The target is dihydrofolate reductase from Magnetospirillum molischianum.

Target sequence: MRLNIIVAASQNGVIGYRGVMPWHIPDDLRHFKATTMGHPVIMGRKTWESIGEQFGQKTWERLGKQLPGRLNIVLTSAKVGMEVGSPFLVNSLERALVWAEAAGTGEAFIIGGAAIYELAMPLVERIYLTEVHRNVVGDAYFPNIDRTAWREVSREDRETHSFVVFDRAIVHA

Starting minibinder: MDEDLLEEMEIAKKFRKLVEEALDSSEEESEKKIEEFAKKNNVDPEDMRGKWPYYEFYIKRKRKR

Here is the predicted structure of the unmutated complex.
């Protein structure tokens, strides 16, 4: 199974501020959906809550409190105060990957937040980055992509953002 | 590898096989299989029930190829 990151970050590396993404780019929302559709998505509890807030309570409940068409796997150390059975709760990345692999789609996507990106980075083979073309104030960051370890394989420029894909560099033994 | 992780890997594989074998089952038949699977493997039936529609959807997409 290929493990991917998908992330939108500003020029100064911001991915969030006070629990929300500090921009609204409909083209990126469509890109996110198109890229992740039909594959498991893995996220932290705070990211799951933030997605629900963006949809609003009525819509989120109608969706089953999950992104549609994708197995939603939420990493949390606490089961108290969360609903059982939707989304799927696990207490480790390794357990998340067991169930993502069993889904048999060949790929899974880490969709945030900052702590989950950092935890997963050693295992990730591809990064789908949306570069947002401005500096913003934030409190959550995506780490700089080490260009000795990652090779840019695709770039699609838009007016306010670019869609960029990185593959982990192959090391010949 | 952690023994608990290895056991969970085997349960996940069995669950996928169950869903694959039960693709055309009625809702009532699927529920019965979920309850039996959960009991046999000492897992939460609500967790299995939550995953069932997604595994079913993914397996059906793969068969269309």

However plausible, the structures and binding effects described here are computed predictions, not measurements.

Q: In the binder's first helix, Glu8 packs against the target's Arg95 and Trp99, forming a salt bridge with one and a hydrogen bond with the other. Ile11 grazes Trp99 and Ala12 rests on it. What follows from p.Glu8Phe, p.Ile11Val and p.Ala12Leu?

A: Predicted binding is weaker, so the starting sequence remains the working design. No reliable binding mode emerges. Lost polar bonds or crowding at Trp99 could be responsible.

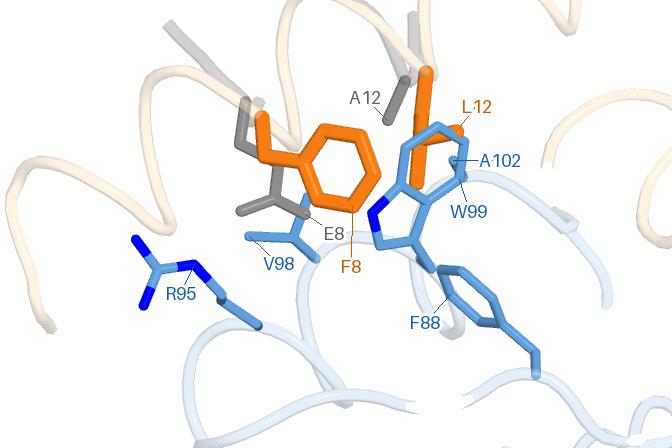
p.Glu8Phe and p.Ala12Leu are overlaid on the earlier pose near target Arg95 and Trp99, with old side chains gray, new ones orange and target residues blue. Each close-up shows one of several predicted models, with close polar atoms joined by dashes; the text follows the consensus of the predictions, so the two can differ.

Q: Binder Ile11 and Ala12 adjoin target Trp99, while Arg61, in the third helix, brushes target Met37 and Gly38. How does a variant with p.Ile11Ala, p.Ala12Phe and p.Arg61Lys fare?

A: It underperforms in silico and is dropped. Its placement is uncertain. Position 12 may lack room for a ring, though no substitution is isolated.

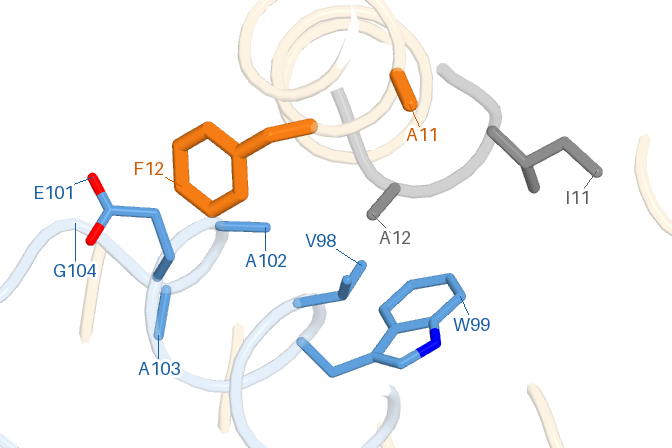
p.Ala12Phe and p.Ile11Ala are overlaid on the earlier pose near target Trp99 and Ala102.

Q: Tyr58, in the binder's third helix, packs against target Gly38, His39, Leu71, Ala103 and Thr105 and hydrogen-bonds to Leu71's backbone. What does p.Tyr58Ala do?

A: The modelled interface improves, and this becomes the working design. Ala58 only skims Ala103 and Thr105, while binder Arg61 gains a hydrogen bond to target Met37's backbone. The contacts hardly explain the gain; perhaps the tyrosine fitted awkwardly.

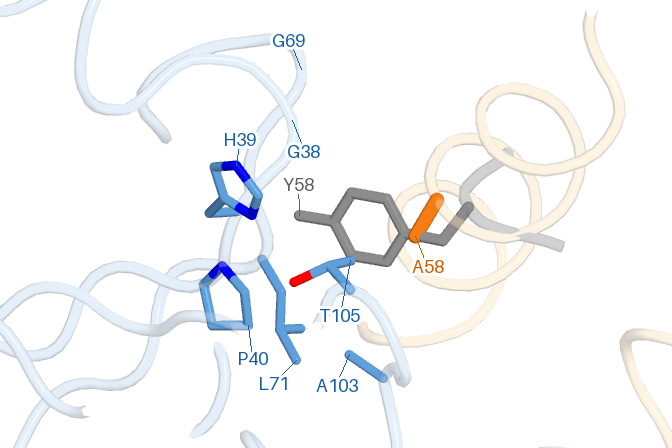
p.Tyr58Ala is shown beside target His39, Leu71, Ala103 and Thr105.

Q: Binder Glu8 bonds with target Arg95 and Trp99. What happens with p.Glu8Ile alone?

A: Predicted binding is much weaker, and Glu8 stays. The variant finds no convincing pose, probably because branched, nonpolar isoleucine can make neither bond.

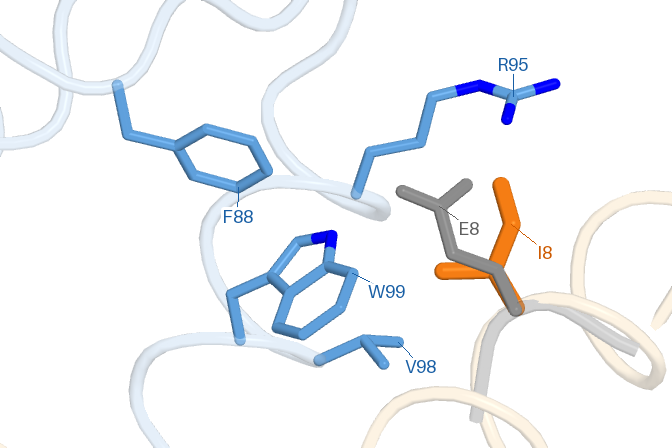
p.Glu8Ile is shown beside target Arg95 and Trp99.

Q: Binder Ala12 lies against target Trp99. Binder Arg16 hydrogen-bonds to the target backbone at Ala102 and Ala103, as Arg61 does at Met37. What comes of p.Ala12Leu, p.Arg16Ser and p.Arg61Tyr?

A: The modelled interface deteriorates sharply, and the variant is discarded. Docking is unresolved. Serine probably cannot match arginine's reach, and bulk at position 12 is again suspect.

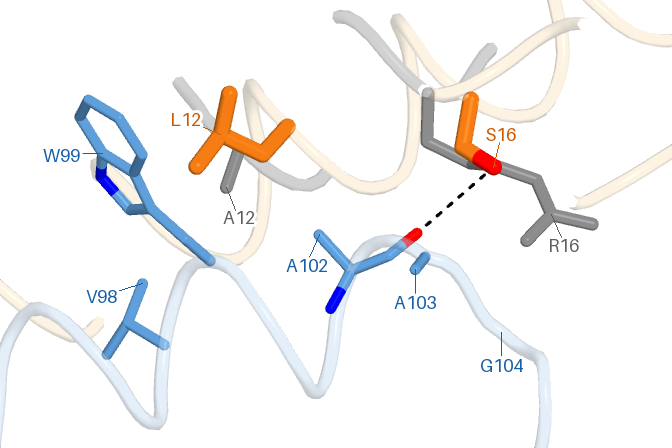
p.Ala12Leu and p.Arg16Ser are shown near target Trp99, Ala102 and Ala103.

Q: In the binder's third helix, Tyr55 contacts target Leu71, Ala102 and Ala103 and hydrogen-bonds to Trp99's backbone. Phe57 rests on target Gly38, and Lys62 bonds to target Gly104's backbone. What about p.Tyr55Ala, p.Phe57Asn and p.Lys62Gln?

A: This variant underperforms in silico and is set aside. It has no dependable pose, possibly because losing two rings removes too much nonpolar surface.

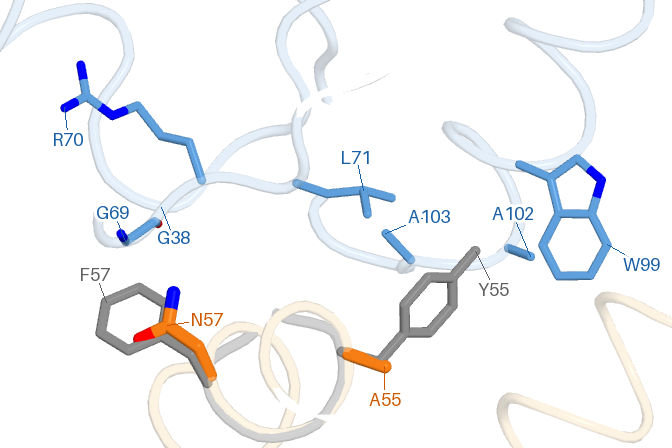
p.Tyr55Ala and p.Phe57Asn are overlaid on the earlier pose near target Gly38, Leu71 and Ala102.

Q: Binder Ile11 now packs on target Trp99, Tyr55 on Leu71, Ala102 and Ala103, and Phe57 on Gly38. What do p.Ile11Met, p.Tyr55Asp and p.Phe57Leu bring?

A: Predicted binding is far weaker, so none is kept. No clear pose appears. Placing a charge against that nonpolar patch is one likely cost.

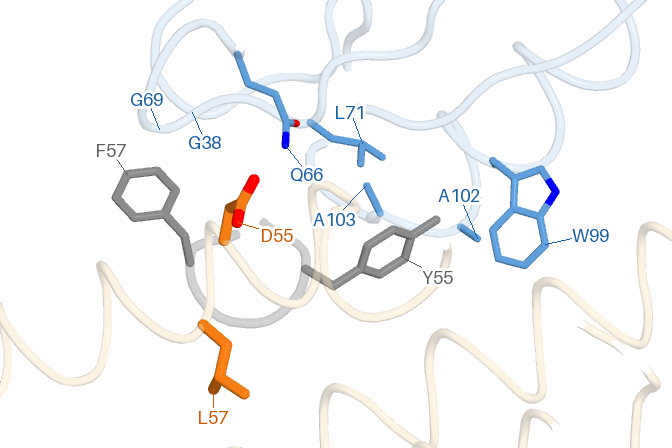
p.Tyr55Asp and p.Phe57Leu are overlaid on the earlier pose near target Gly38, Leu71 and Ala103.

Q: With binder Tyr55 covering that same patch, what is the effect of p.Tyr55His alone?

A: The variant underperforms badly in silico and is rejected. It cannot be placed reliably, suggesting that a smaller, more polar ring suits the patch poorly.

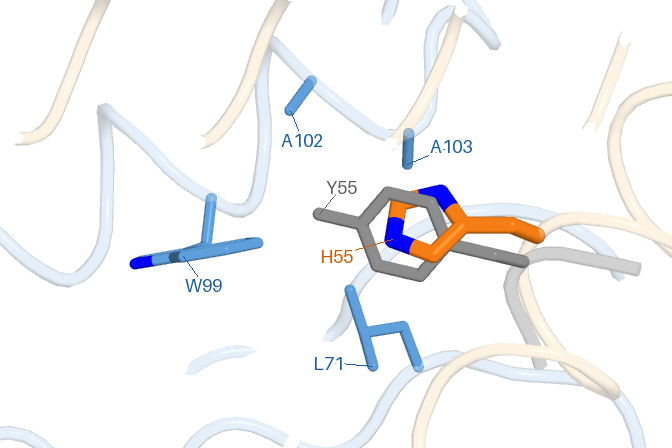
p.Tyr55His is shown beside target Leu71, Trp99, Ala102 and Ala103.

Q: Tyr54, in the binder's third helix, packs against target Gln66, Gly69, Arg70 and Leu71. How does p.Tyr54Phe compare?

A: Predicted binding is much stronger, giving a new working design. Phe54 leaves Gln66 and adds target Gly38, His39, Pro40, Ala103 and Thr105, largely Tyr58's former site. Without a hydroxyl to satisfy, the ring can probably settle deeper. This apparently outweighs binder Tyr55 losing target Leu71 and Arg61 losing its bond to Met37.

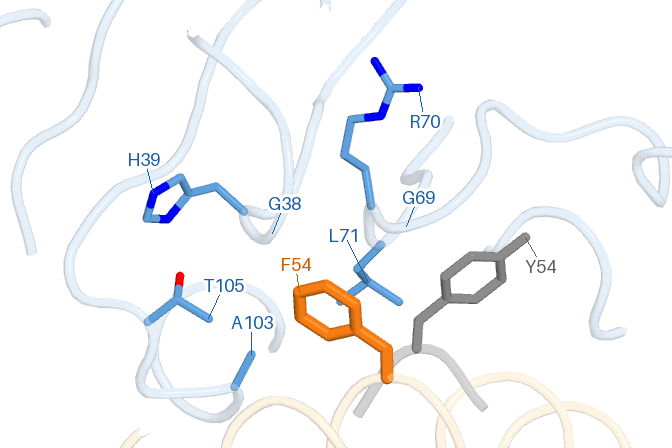
p.Tyr54Phe is shown among target His39, Arg70, Leu71 and Thr105.

Q: Binder Phe54 occupies this pocket around target His39, Pro40 and Leu71. What follows from p.Phe54Leu?

A: The modelled interface deteriorates greatly, and Phe54 stays. Leu54 reaches only Leu71. Binder Tyr55 regains that contact too, but Asp47 loses target Phe88. Filling the pocket seems to take a broad ring.

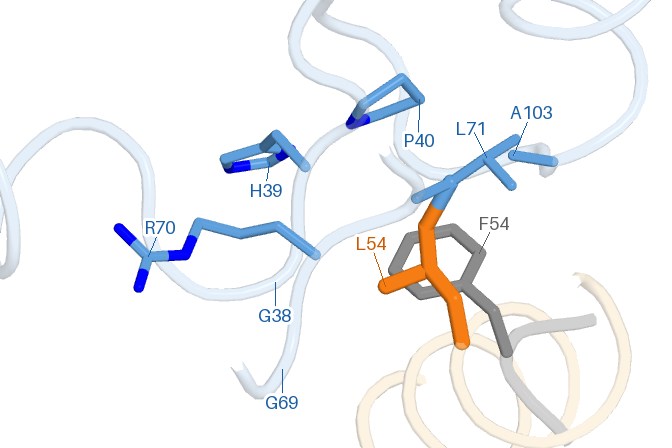
p.Phe54Leu is shown near target His39, Pro40 and Leu71.

Q: Along the binder's third helix, Glu46 grazes target Val84 and Gly85, Phe54 fills its pocket, and Lys62 has no lasting contact. What of p.Glu46Ser, p.Phe54Val and p.Lys62Leu?

A: Predicted binding is much weaker, and the variant is dropped. Val54 touches only target Arg70 and Leu71, Ser46 makes no stable contact, and Leu62 skims Gly104 and Thr105. Binder Arg16 also loses its bond to target Ala103. An underfilled pocket probably contributes.

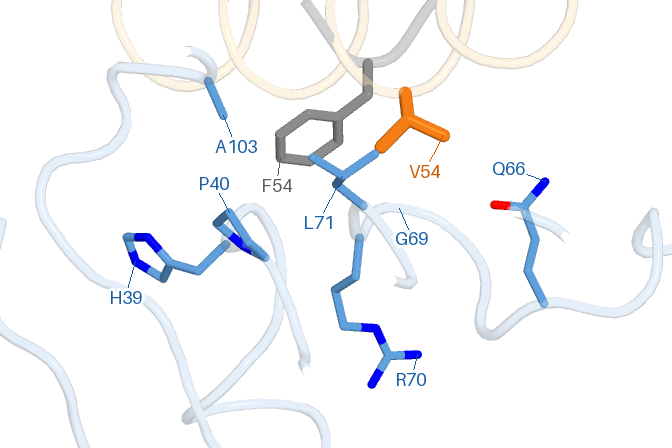
p.Phe54Val is shown near target Pro40, Arg70 and Leu71.

Q: Binder Glu8 bonds with target Arg95 and Trp99, the loop residue Asp44 brushes Val84, and third-helix Met48 packs on Trp99. What results from p.Glu8Trp, p.Asp44Met and p.Met48Trp?

A: The variant underperforms heavily in silico and is discarded. It docks differently, with Trp8 on target Glu94 and Val98, Met44 grazing Arg95, and Trp48 disengaged. Two bulky rings may not fit around target Trp99.

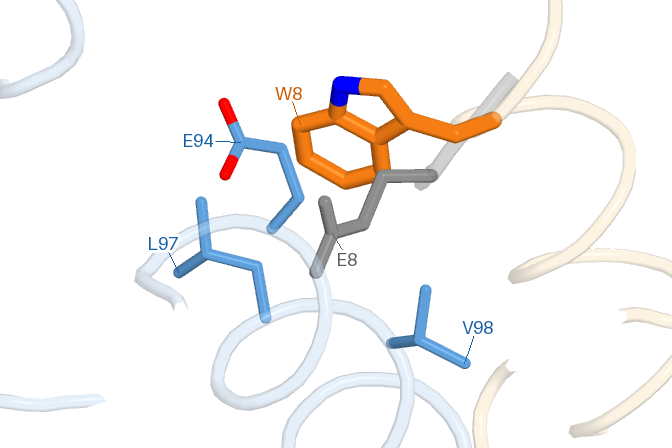
p.Glu8Trp is shown near target Glu94 and Val98, with the old binder overlaid on the new pose.

Q: Binder Glu8 both packs against and bonds with target Arg95 and Trp99. How does p.Glu8Asp fare?

A: Predicted binding is far weaker, so Glu8 remains. Asp8 keeps both bonds but loses the packing, suggesting that glutamate's length matters alongside its charge.

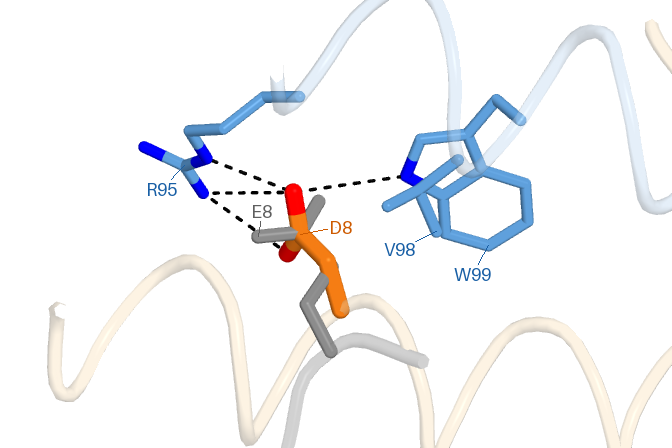
p.Glu8Asp is shown beside target Arg95 and Trp99.

Q: Binder Asp4, in the first helix, grazes target Arg95. Asp47, in the third, packs on Phe88, and Tyr55 contacts Ala102, Ala103 and Trp99's backbone. What do p.Asp4Glu, p.Asp47Leu and p.Tyr55Phe do?

A: The modelled interface deteriorates, and the working design stands. Glu4 forms a salt bridge with Arg95, and Phe55 packs on Trp99 and both alanines without the hydrogen bond. Leu47 disengages, however, while binder Lys51 loses target Trp99 and Phe54 loses Pro40. These losses may outweigh the new bridge.

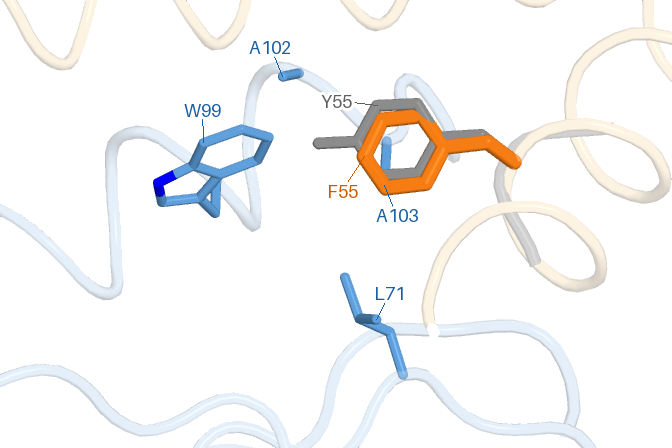
p.Tyr55Phe is shown beside target Trp99, Ala102 and Ala103.

Q: The binder's loop residue Asp44 only brushes target Val84. What happens with p.Asp44Asn?

A: Predicted binding is weaker, and Asp44 stays. Asn44 has no lasting contact and the binder shifts: Pro53 and Phe54 gain target Phe88, while Asp47 loses it and Met48 leaves Trp99. Asp44's slight contact does not explain this.

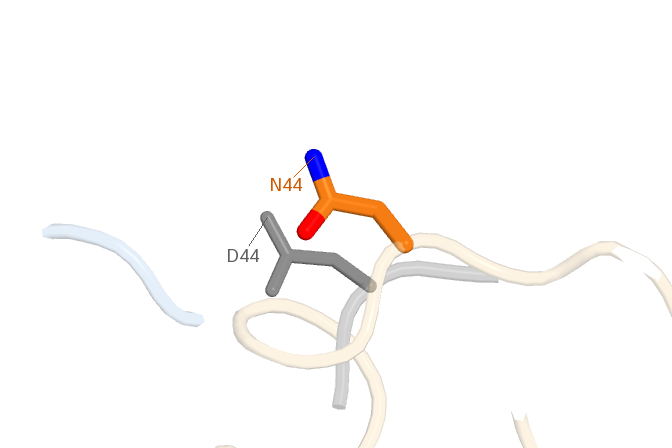
p.Asp44Asn is shown with the old binder overlaid on the new pose and no target residue near enough to draw.

Q: In the binder's third helix, Gly50 has no stable contact, Lys51 packs on target Leu71, Phe88 and Trp99, and Tyr55 contacts Ala102, Ala103 and Trp99's backbone. What comes of p.Gly50Thr, p.Lys51Ala and p.Tyr55Phe?

A: The variant strongly outperforms the working design in silico and replaces it. Thr50 hydrogen-bonds to target Ser86's backbone and packs on Pro87 and Phe88. Ala51 keeps Phe88, and Phe55 keeps both alanines. Binder Asp47 gains a salt bridge with target Lys79 and a hydrogen bond to Leu89's backbone, and Met48 reaches Phe88. Trimming the lysine may let the helix sit closer, but the credit cannot be divided.

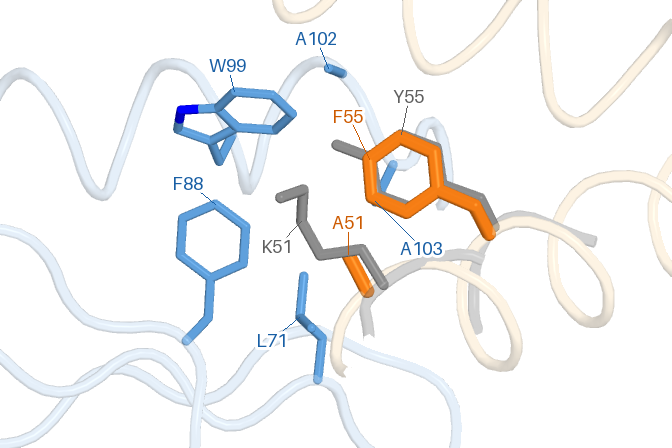
p.Tyr55Phe and p.Lys51Ala are shown near target Phe88, Trp99 and Ala103.

Q: Binder Asp4 lightly touches target Arg95. What does p.Asp4Glu do alone?

A: Predicted binding is essentially unchanged, and Asp4 is retained. Glu4 forms a salt bridge with Arg95, but the pair is probably too exposed to water to add much.

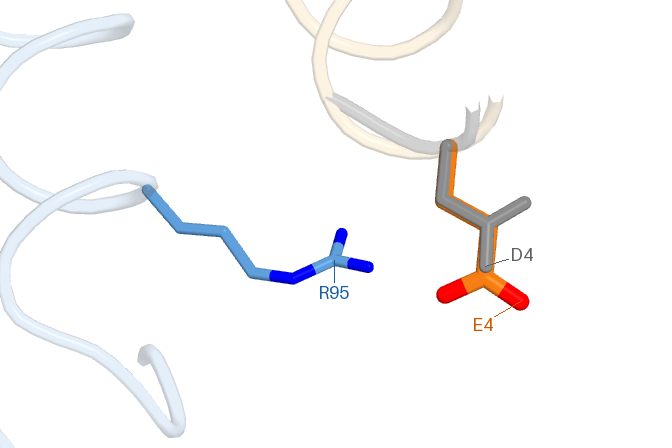
p.Asp4Glu is shown beside target Arg95.

Q: Binder Met48 packs on target Phe88 and Trp99. What about p.Met48Leu?

A: The modelled interface holds about level, and Met48 stays. Leu48 keeps only Trp99, suggesting that this position's Phe88 contact is dispensable.

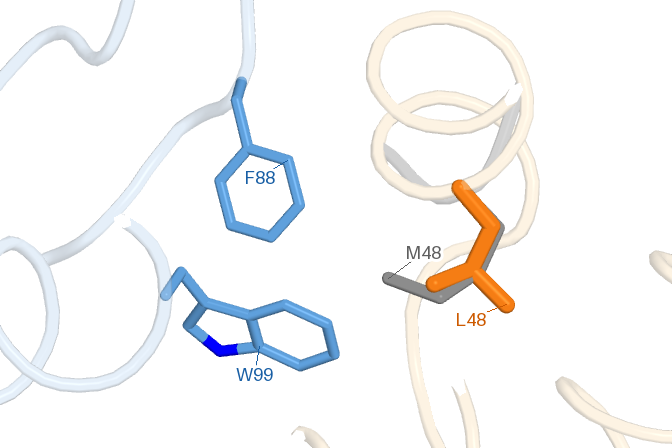
p.Met48Leu is shown beside target Phe88 and Trp99.

The best design carries p.Gly50Thr, p.Lys51Ala, p.Tyr54Phe, p.Tyr55Phe and p.Tyr58Ala. Its interface is confidently modelled, and its predicted binding is far stronger than the starting design's.

Final sequence: MDEDLLEEMEIAKKFRKLVEEALDSSEEESEKKIEEFAKKNNVDPEDMRTAWPFFEFAIKRKRKR

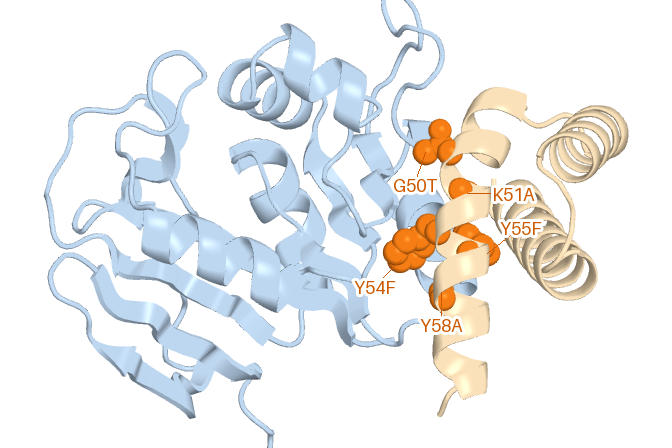
The final complex shows the target in pale blue, the binder in pale orange and the changed side chains as orange spheres.

Against this target, the predictions favor phenylalanine at binder position 54, filling the pocket around target His39, Pro40 and Leu71, with small alanine at 58. Position 55 suits phenylalanine or tyrosine over target Ala102 and Ala103, whose backbone binder Arg16 engages. Around target Trp99, they favor Glu8 for its reach and hydrogen bond, a small Ala12, and methionine or leucine at 48. Binder Leu5 and Met9, never varied, cover target Val98. Near target Phe88, Thr50 and Ala51 are favored as a set with Phe55, accompanied by Asp47 bonding to target Lys79 and Leu89.

The predictions disfavor aliphatic residues at binder position 54, histidine at 55, shortening Glu8 or making it nonpolar, and replacing Asp44 with asparagine. Bulk at 12 and alanine or aspartate at 55 also look unfavorable, though they appear only alongside other substitutions.